# Designing a nanobody against a C-GCAxxG-C-C family protein

The target is a C-GCAxxG-C-C family protein from the archaeal order Methanomassiliicoccales, possibly a single domain of it.

Target sequence: MLSEKDVDRLFDMGFDCSQIVFGEFAERFGLKKEDAYRIAGCFGIGMAQDGVCGAVSGGMMALGLAFGNDAPGDLSKKDALFKMRDELVKEFKIRNADVNCPELLGQKIYTLEDLMLTRPTGIYKDCPKYCIDVIEIVEKMLH

Starting nanobody sequence: DVQLVESGGGLVQPGGSLRLSCAASESLLGIFFMAWYRQGPGEQRELVAVIALDGTAAYADSVKGRFTISRDNAKNMVYLLMSNLRPEDTAVYYCNRTYNGPWGQGTQVTVSS

The predicted pose of the binder on its target:
């Protein structure tokens, strides 16, 4: 399993939390890691809408890949997926108090320029922890 | 991990120009973001400019239009071209990929009338 230092290295390579978290589960379920990165690419940093932490959205994508309904009318599978999503959010909030990116970072990030100017600062110091927390929570659900 | 050596500082008059250099001990191709920071007397270190691997750059408001960051990945060099320098640009300048270090010695820029 990735360490916080490994996650920091991936940030230095230009990946965001959603790409890192989703990418950890992708190949286990038949999706190339590079394709997971591309799919997750717009979901980091609260999707630029003051939204959910990229780590959490990456975990939601992993749950969808592993358990998501993929046939017409399979509402029982969709219900089970929604319960897993809600459990992920609940467990993340227990560990980290919030799920929204601006609340976790202490400022709002919208553009690539914002990201570039803030990434080499200290506001993302806990983002590796958020990624690891989500990975652990999803791993527990897979077992 | 990466050793970084800053150079090119000096004493310059207001309105003058300087080009700072940062030599890296290992390949920059594995380092997506490189940045210049500065620390004035009694101040905290602050970000000045950042450049991505593909050359996309962003600047602090205080230096936009006056400073240009660039990188030469083949030579493992990062540069800061400073133009129209002002007394408030006086600082020790550092390059780094993270805010938390490790930091080099930096290079002193003094803008004095």
């Amino acid at each position: 399993m990735l360490s916080e230092k490994d996650v920091d290295r991936l940030f230095d390579m230009g990946f965001d939390c959603s790409q890192i978290v989703f990418g950890e589960f992708a190949e286990r379920f038949g999706l190339k890691k590079e394709d997971a990165y591309r799919i997750a690419g717009c979901f980091g940093i609260g999707m630029a809408q003051d939204g959910v932490c990229g780590a959490v959205s990456g975990g939601m994508m992993a749950l969808g890949l592993a358990f998501g309904n993929d046939a017409p009318g399979d509402l029982s599978k969709k219900d089970a997926l929604f319960k897993m999503r809600d459990e992920l959010v609940k467990e993340f909030k227990i560990r980290n108090a919030d799920v929204n990116c601006p609340e976790l970072l202490g400022q709002k990030i919208y553009t690539l320029e914002d990201l570039m100017l803030t990434r080499p600062t200290g506001i993302y110091k806990d983002c590796p922890k958020y990624c690891i927390d989500v990975i652990e929570i999803v791993e527990k659900m897979l077992h | 991990d990466v050793q970084l050596v800053e150079s090119g500082g000096g004493l310059v008059q207001p309105g003058g120009s300087l080009r700072l250099s940062c030599a890296a001990s290992e390949s920059l191709l594995g380092i997506f973001f490189m940045a210049w920071y500065r620390q004035g007397p009694g101040e905290q270190r602050e970000l000045v400019a950042v450049i991505a691997l593909d050359g996309t750059a962003a600047y602090a408001d205080s230096v936009k239009g006056r400073f240009t960051i660039s990188r030469d990945n083949a030579k493992n060099m990062v540069y800061l071209l400073m133009s129209n320098l002002r007394p408030e640009d006086t600082a020790v300048y550092y390059c780094n990929r993270t805010y938390n270090g490790p930091w080099g010695q930096g290079t002193q820029v003094t803008v004095s009338s």

Numbering runs sequentially along each chain, rather than by an antibody convention. The site joins two largely helical stretches of the target, Phe11 to Gly14 and Leu112 to Gly122, each ending in a loop. The nanobody meets it with its three binding loops (CDR1, CDR2 and CDR3) and framework residues Tyr37, Leu47 and Lys64.

Every structure and binding effect described here is computed, not measured. Each mutant is made from and compared with the working design, meaning the best so far.

## 1. Y99E

What happens when Tyr99 in the binder's CDR3 becomes glutamate?

Prediction: The mutation is predicted to be tolerated, and the working design stays. Like tyrosine, Glu99 makes a backbone-to-backbone hydrogen bond with target Pro120 and packs against Thr121. That bond needs no particular side chain, which may explain why the ring is dispensable.

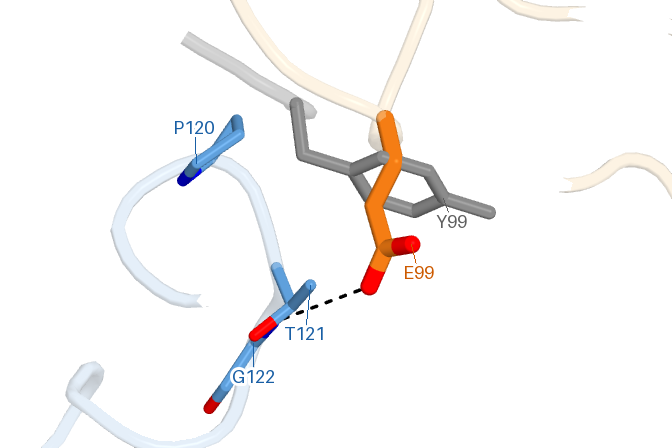
Y99E beside target Pro120, Thr121 and Gly122, with the old side chain gray, the new one orange and target residues blue. Throughout, dashed lines are the polar contacts of just the one model drawn; some don't hold up in repeat predictions, and the text doesn't count them.

## 2. Y99V

How does a small, branched valine fare at the same position?

Prediction: Valine is expected to be tolerated, leaving the working design unchanged. It keeps the backbone bond to target Pro120 and the contact with Thr121. Its nonpolar side chain also packs against Pro120, without a clear benefit.

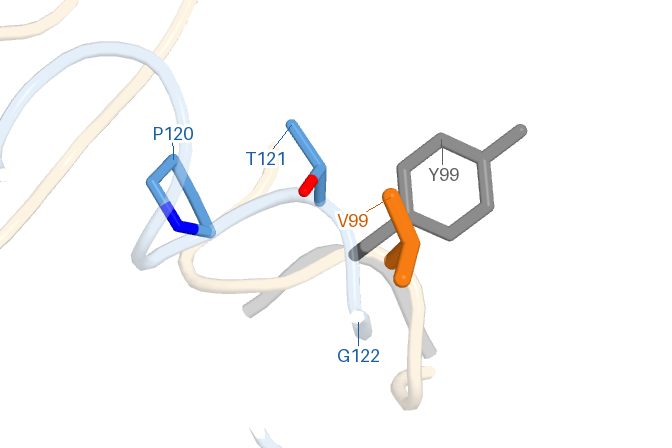
Y99V with target Pro120, Thr121 and Gly122.

## 3. F32S

What follows from replacing Phe32 in CDR1 with serine?

Prediction: This change is computed to be neutral and is not kept. Phe32 bonds backbone to backbone with target Asp12 and packs on Asp12, Met13 and Gly14. Ser32 retains that bond, loses the Gly14 packing and hydrogen-bonds to the backbone of all three, so polar contacts may compensate for the ring.

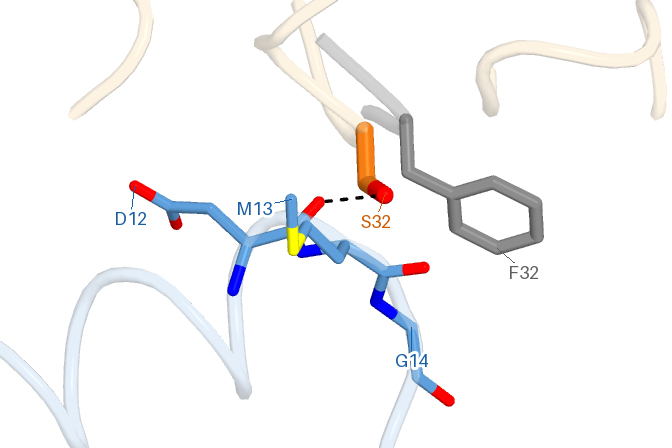
F32S with target Asp12, Met13 and Gly14.

## 4. T56R, R97K and Y99E

What if T56R in CDR2 joins R97K and Y99E in CDR3?

Prediction: Together they are predicted to be tolerated, and none is adopted. The longer Arg56 keeps threonine's contact with target Met116 and also reaches Leu112. Binder residue 97 shifts from grazing Asp12 to grazing Pro120, while residue 99 loses its backbone bond and Thr121 packing, only brushing Pro120. Gain and loss may cancel.

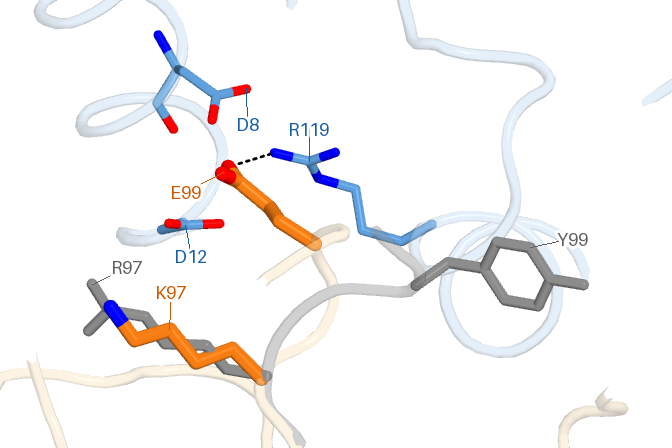
Y99E and R97K with target Asp8, Asp12 and Arg119, the old binder laid onto the new pose.

## 5. I31N, A58K and Y59E

How does the binder respond to I31N in CDR1 with A58K and Y59E in CDR2?

Prediction: The combination is predicted to be damaging and is discarded. Originally, Ala58 packs on target Met116 and Leu117, while Ile31 just brushes Asp12 and Tyr59 skims Glu113 and Leu117. The mutant has no reliable modelled placement. A long, charged lysine may suit the nonpolar patch poorly, but its effect is not isolated.

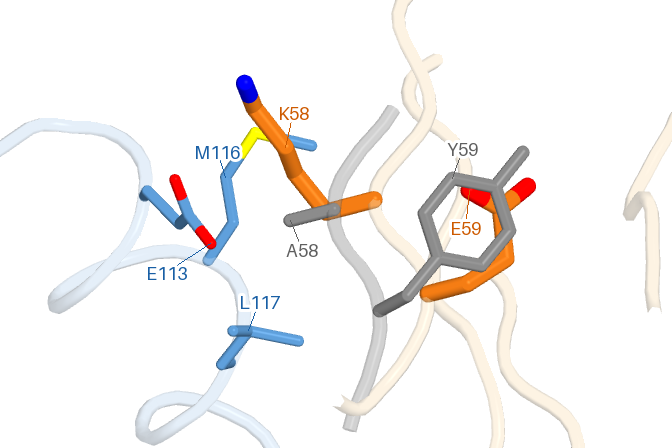
A58K and Y59E with target Glu113, Met116 and Leu117.

## 6. L29A, I31Y and F32L

What comes of changing three CDR1 residues through L29A, I31Y and F32L?

Prediction: The working design stands, as the set is expected to be tolerated. Binder residue 29 makes no consistent contact in either form, and residue 31 still only grazes target Asp12. Leu32 gives up packing on Asp12 and Met13 but keeps Gly14 and the backbone bond to Asp12, which may be enough.

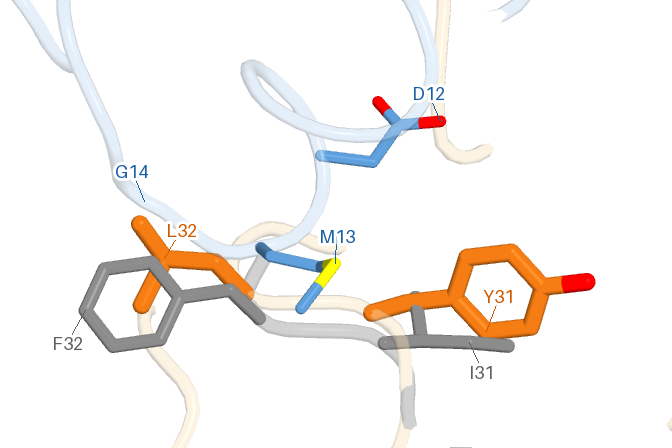
F32L and I31Y with target Asp12, Met13 and Gly14.

## 7. R97I

What is the effect of isoleucine in place of Arg97 in CDR3?

Prediction: R97I is computed to be damaging and is dropped. Arg97 makes only glancing contact with target Asp12, yet the mutant cannot be positioned with confidence. So light a contact hardly explains the result. Since lysine is accepted in mutant 4, positive charge near this acidic residue may matter.

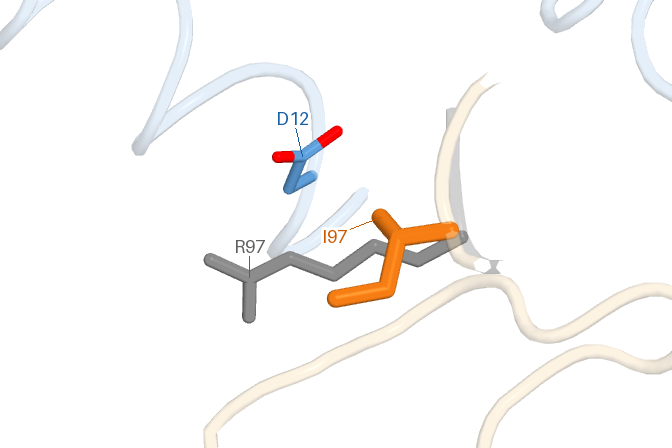
R97I with target Asp12.

## 8. F33H, V50H and Y99R

What happens with F33H, V50H and Y99R, one in each binding loop?

Prediction: This trio is predicted to be severely damaging and is rejected. Binder Phe33 packs on target Met116 and Arg119, Val50 on Met116 and Leu117, and Tyr99 holds Pro120 and Thr121. No dependable arrangement emerges for the mutant. Polar histidines may fit the hydrophobic patch badly, although Arg99 could also contribute.

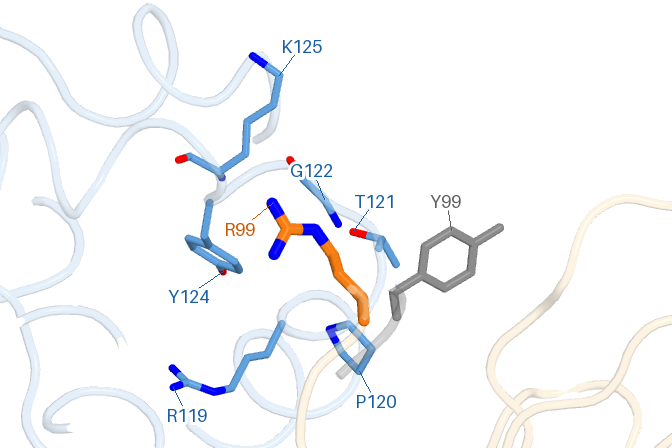
Y99R with target Arg119, Pro120, Thr121, Gly122, Tyr124 and Lys125.

## 9. F32L, F33N and A58L

How do F32L and F33N in CDR1 combine with A58L in CDR2?

Prediction: The expected effect is strongly damaging, so all three are set aside. The original residues cover target Asp12 to Gly14, Met116, Leu117 and Arg119, but the mutant's placement is uncertain. Leu32 is accepted in mutant 6, which points toward polar Asn33 losing hydrophobic contact or larger Leu58 causing crowding.

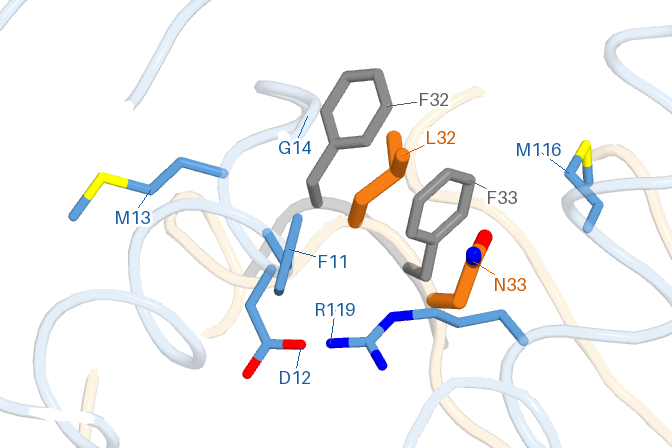
F32L and F33N with target Phe11 to Gly14, Met116 and Arg119.

## 10. Y99I

What does isoleucine do at position 99 in CDR3?

Prediction: It is predicted to be tolerated but is not carried forward. Ile99 packs on target Pro120 and Thr121, while both tyrosine's backbone bond and framework Tyr37's hydrogen bond to Pro120 disappear. Added nonpolar packing may offset these losses.

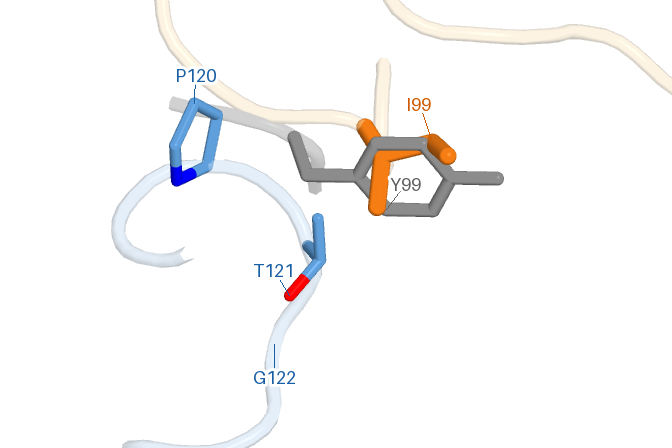
Y99I with target Pro120, Thr121 and Gly122.

## 11. V50L

How does exchanging Val50 in CDR2 for leucine affect the design?

Prediction: V50L is computed to be severely damaging, and valine stays. Val50 rests against target Met116 and Leu117, whereas the mutant finds no convincing fit. Both side chains are hydrophobic, so the likely problem is shape: leucine is longer and branches farther from the backbone.

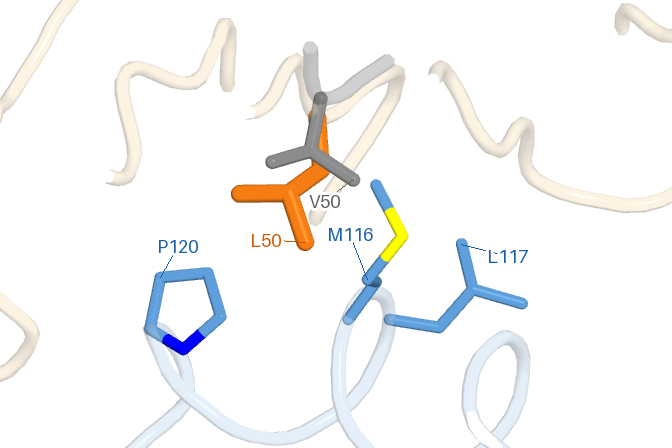
V50L with target Met116, Leu117 and Pro120.

## 12. F32W, F33I and T56R

What results from F32W and F33I in CDR1 together with T56R in CDR2?

Prediction: The set is predicted to be advantageous and becomes the working design. Trp32 keeps the backbone bond to target Asp12, no longer packs on it, and stretches from Met13 and Gly14 to Leu112, Leu115 and Met116. Ile33 adds Pro120 to the Met116 and Arg119 contacts, and Arg56 adds Leu112.

Elsewhere, binder Val50 gains Pro120 and Ala58 gains Glu113, while Lys64 loses its salt bridge to Glu113. Broader hydrophobic packing plausibly explains the improvement, though no single mutation can take the credit.

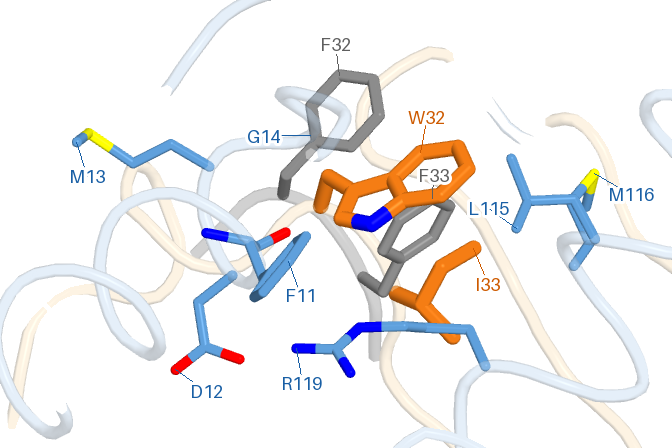
F32W and F33I with target Phe11 to Gly14, Leu115, Met116 and Arg119.

## 13. R56F and A58W

What if CDR2 receives two aromatic residues, through R56F and A58W?

Prediction: The pair is expected to be highly damaging and is not kept. Beforehand, Arg56 lies against target Leu112 and Met116, and Ala58 against Glu113 and Leu117. Afterward, the complex cannot be modelled reliably. Rigid rings may crowd this helix, especially tryptophan replacing tiny alanine, but neither is tested alone.

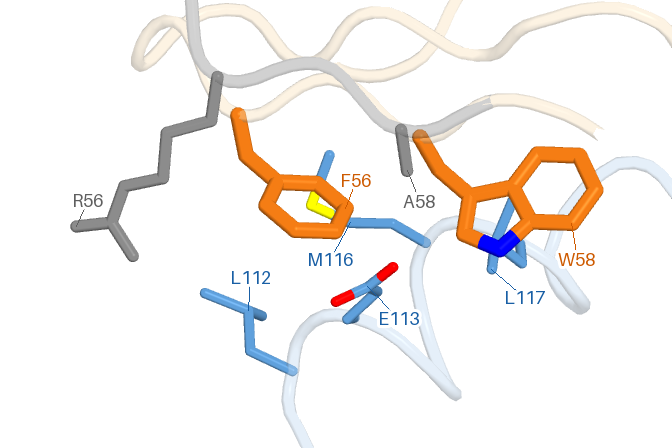
A58W and R56F with target Leu112, Glu113, Met116 and Leu117, the mutant laid onto the earlier design's pose.

## 14. T98N and Y99E

How does CDR3 respond to T98N paired with Y99E?

Prediction: These mutations are computed to be advantageous, and both enter the working design. Asn98 packs on target Pro120, which threonine only grazes. Glu99 retains the Pro120 backbone bond and Thr121 contact and adds a hydrogen bond to the backbone of Gly122. Y99E alone is neutral in the starting design, so the gain may depend on Asn98 or the changes from mutant 12.

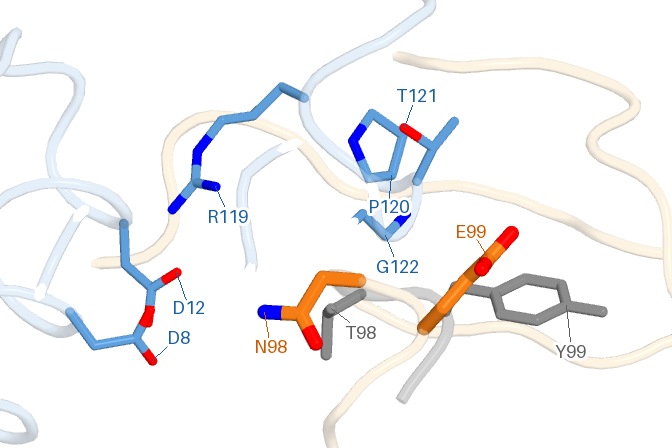
Y99E and T98N with target Asp8, Asp12 and Arg119 to Gly122.

## 15. G30M and R97K

What happens when G30M in CDR1 accompanies R97K in CDR3?

Prediction: The pair is predicted to be advantageous and is carried forward. Met30 packs on target Met13, whereas glycine only skims Asp12 and Met13. In the working design Arg97 now forms salt bridges with Asp8 and Asp12, and Lys97 preserves both. The new methionine contact is a plausible source of the gain, though it is not isolated.

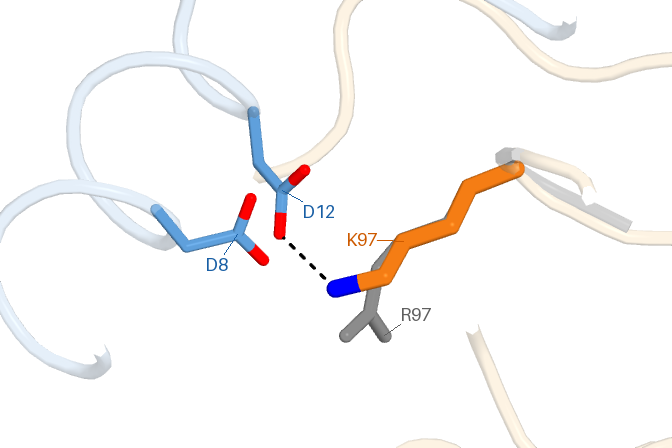
R97K with target Asp8 and Asp12.

## 16. I33L

What is the effect of swapping Ile33 in CDR1 for its isomer, leucine?

Prediction: Leucine is expected to be advantageous, and the working design takes it. Both residues pack on target Met116, Arg119 and Pro120, and binder Trp32 actually loses contact with Met116 and Arg119. The contacts do not explain the gain, though leucine's shape may fit better.

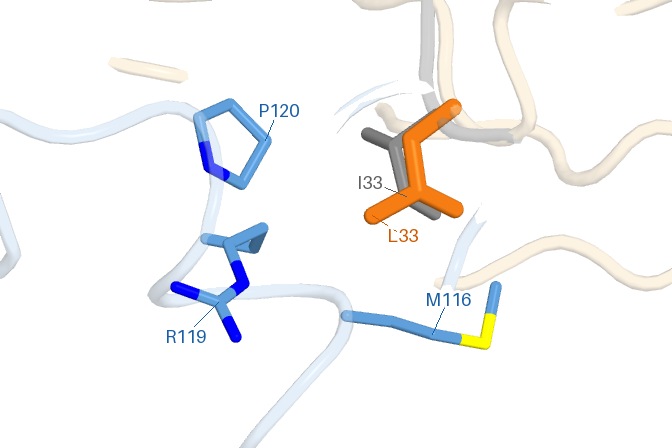
I33L with target Met116, Arg119 and Pro120.

## 17. A58V

How does valine compare with Ala58 in CDR2?

Prediction: A58V is predicted to be tolerated, so alanine remains. Ala58 here packs only on target Leu117, while valine also touches Glu113 and Met116. A modest increase in size apparently fits, but the extra contacts bring no clear benefit.

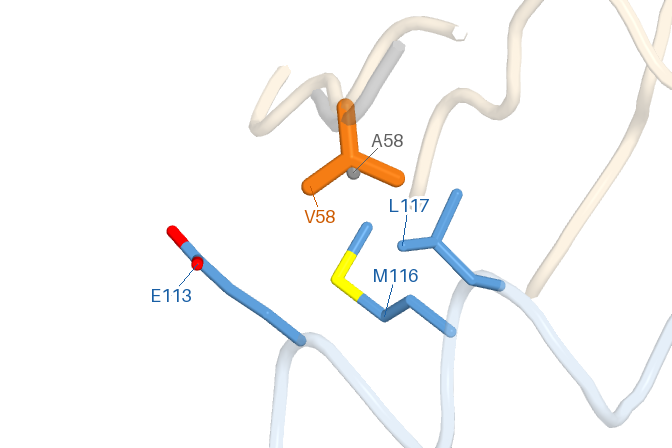
A58V with target Glu113, Met116 and Leu117.

## The resulting design

The best design is mutant 16, carrying G30M, F32W, F33L, T56R, R97K, T98N and Y99E. It is predicted to be far better than the start, with a confidently modelled interface.

Final nanobody sequence: DVQLVESGGGLVQPGGSLRLSCAASESLLMIWLMAWYRQGPGEQRELVAVIALDGRAAYADSVKGRFTISRDNAKNMVYLLMSNLRPEDTAVYYCNKNENGPWGQGTQVTVSS

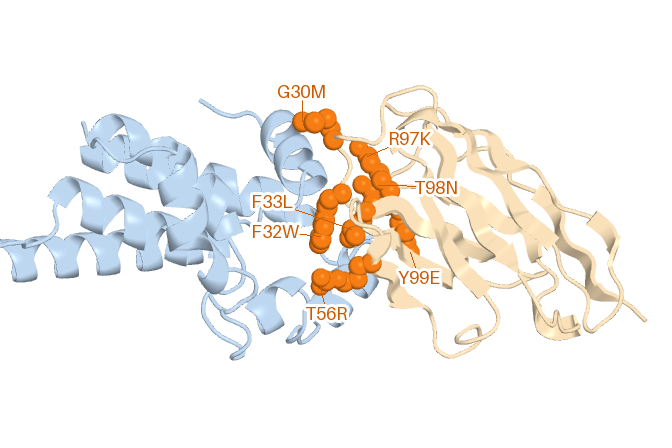
The whole final complex, with the target pale blue, the binder pale orange and side chains that differ from the start as orange spheres.

## What this target wants

The predictions favor close nonpolar packing around target Met116, Leu117 and Pro120. Binder Leu33 and Val50 carry this center, supported by Ala35, Leu47 and a small residue, alanine or valine, at 58. Arg56 reaches across to target Leu112.

At one edge, binder position 32 accepts varied side chains while keeping its backbone bond to target Asp12. The favored design uses tryptophan to span both target stretches, Met30 against target Met13, and a positive residue at 97 to pair with Asp12. At the other edge, binder Tyr37 and Glu99 hydrogen-bond to the backbone of target Pro120, and Asn98 packs against it. Position 99 accepts several kinds of side chain.

The predictions argue most directly against leucine at binder position 50 and isoleucine at 97. Polar residues at 33 or 50 and side chains larger than valine at 58 also look best avoided, although that evidence comes only from combined mutations.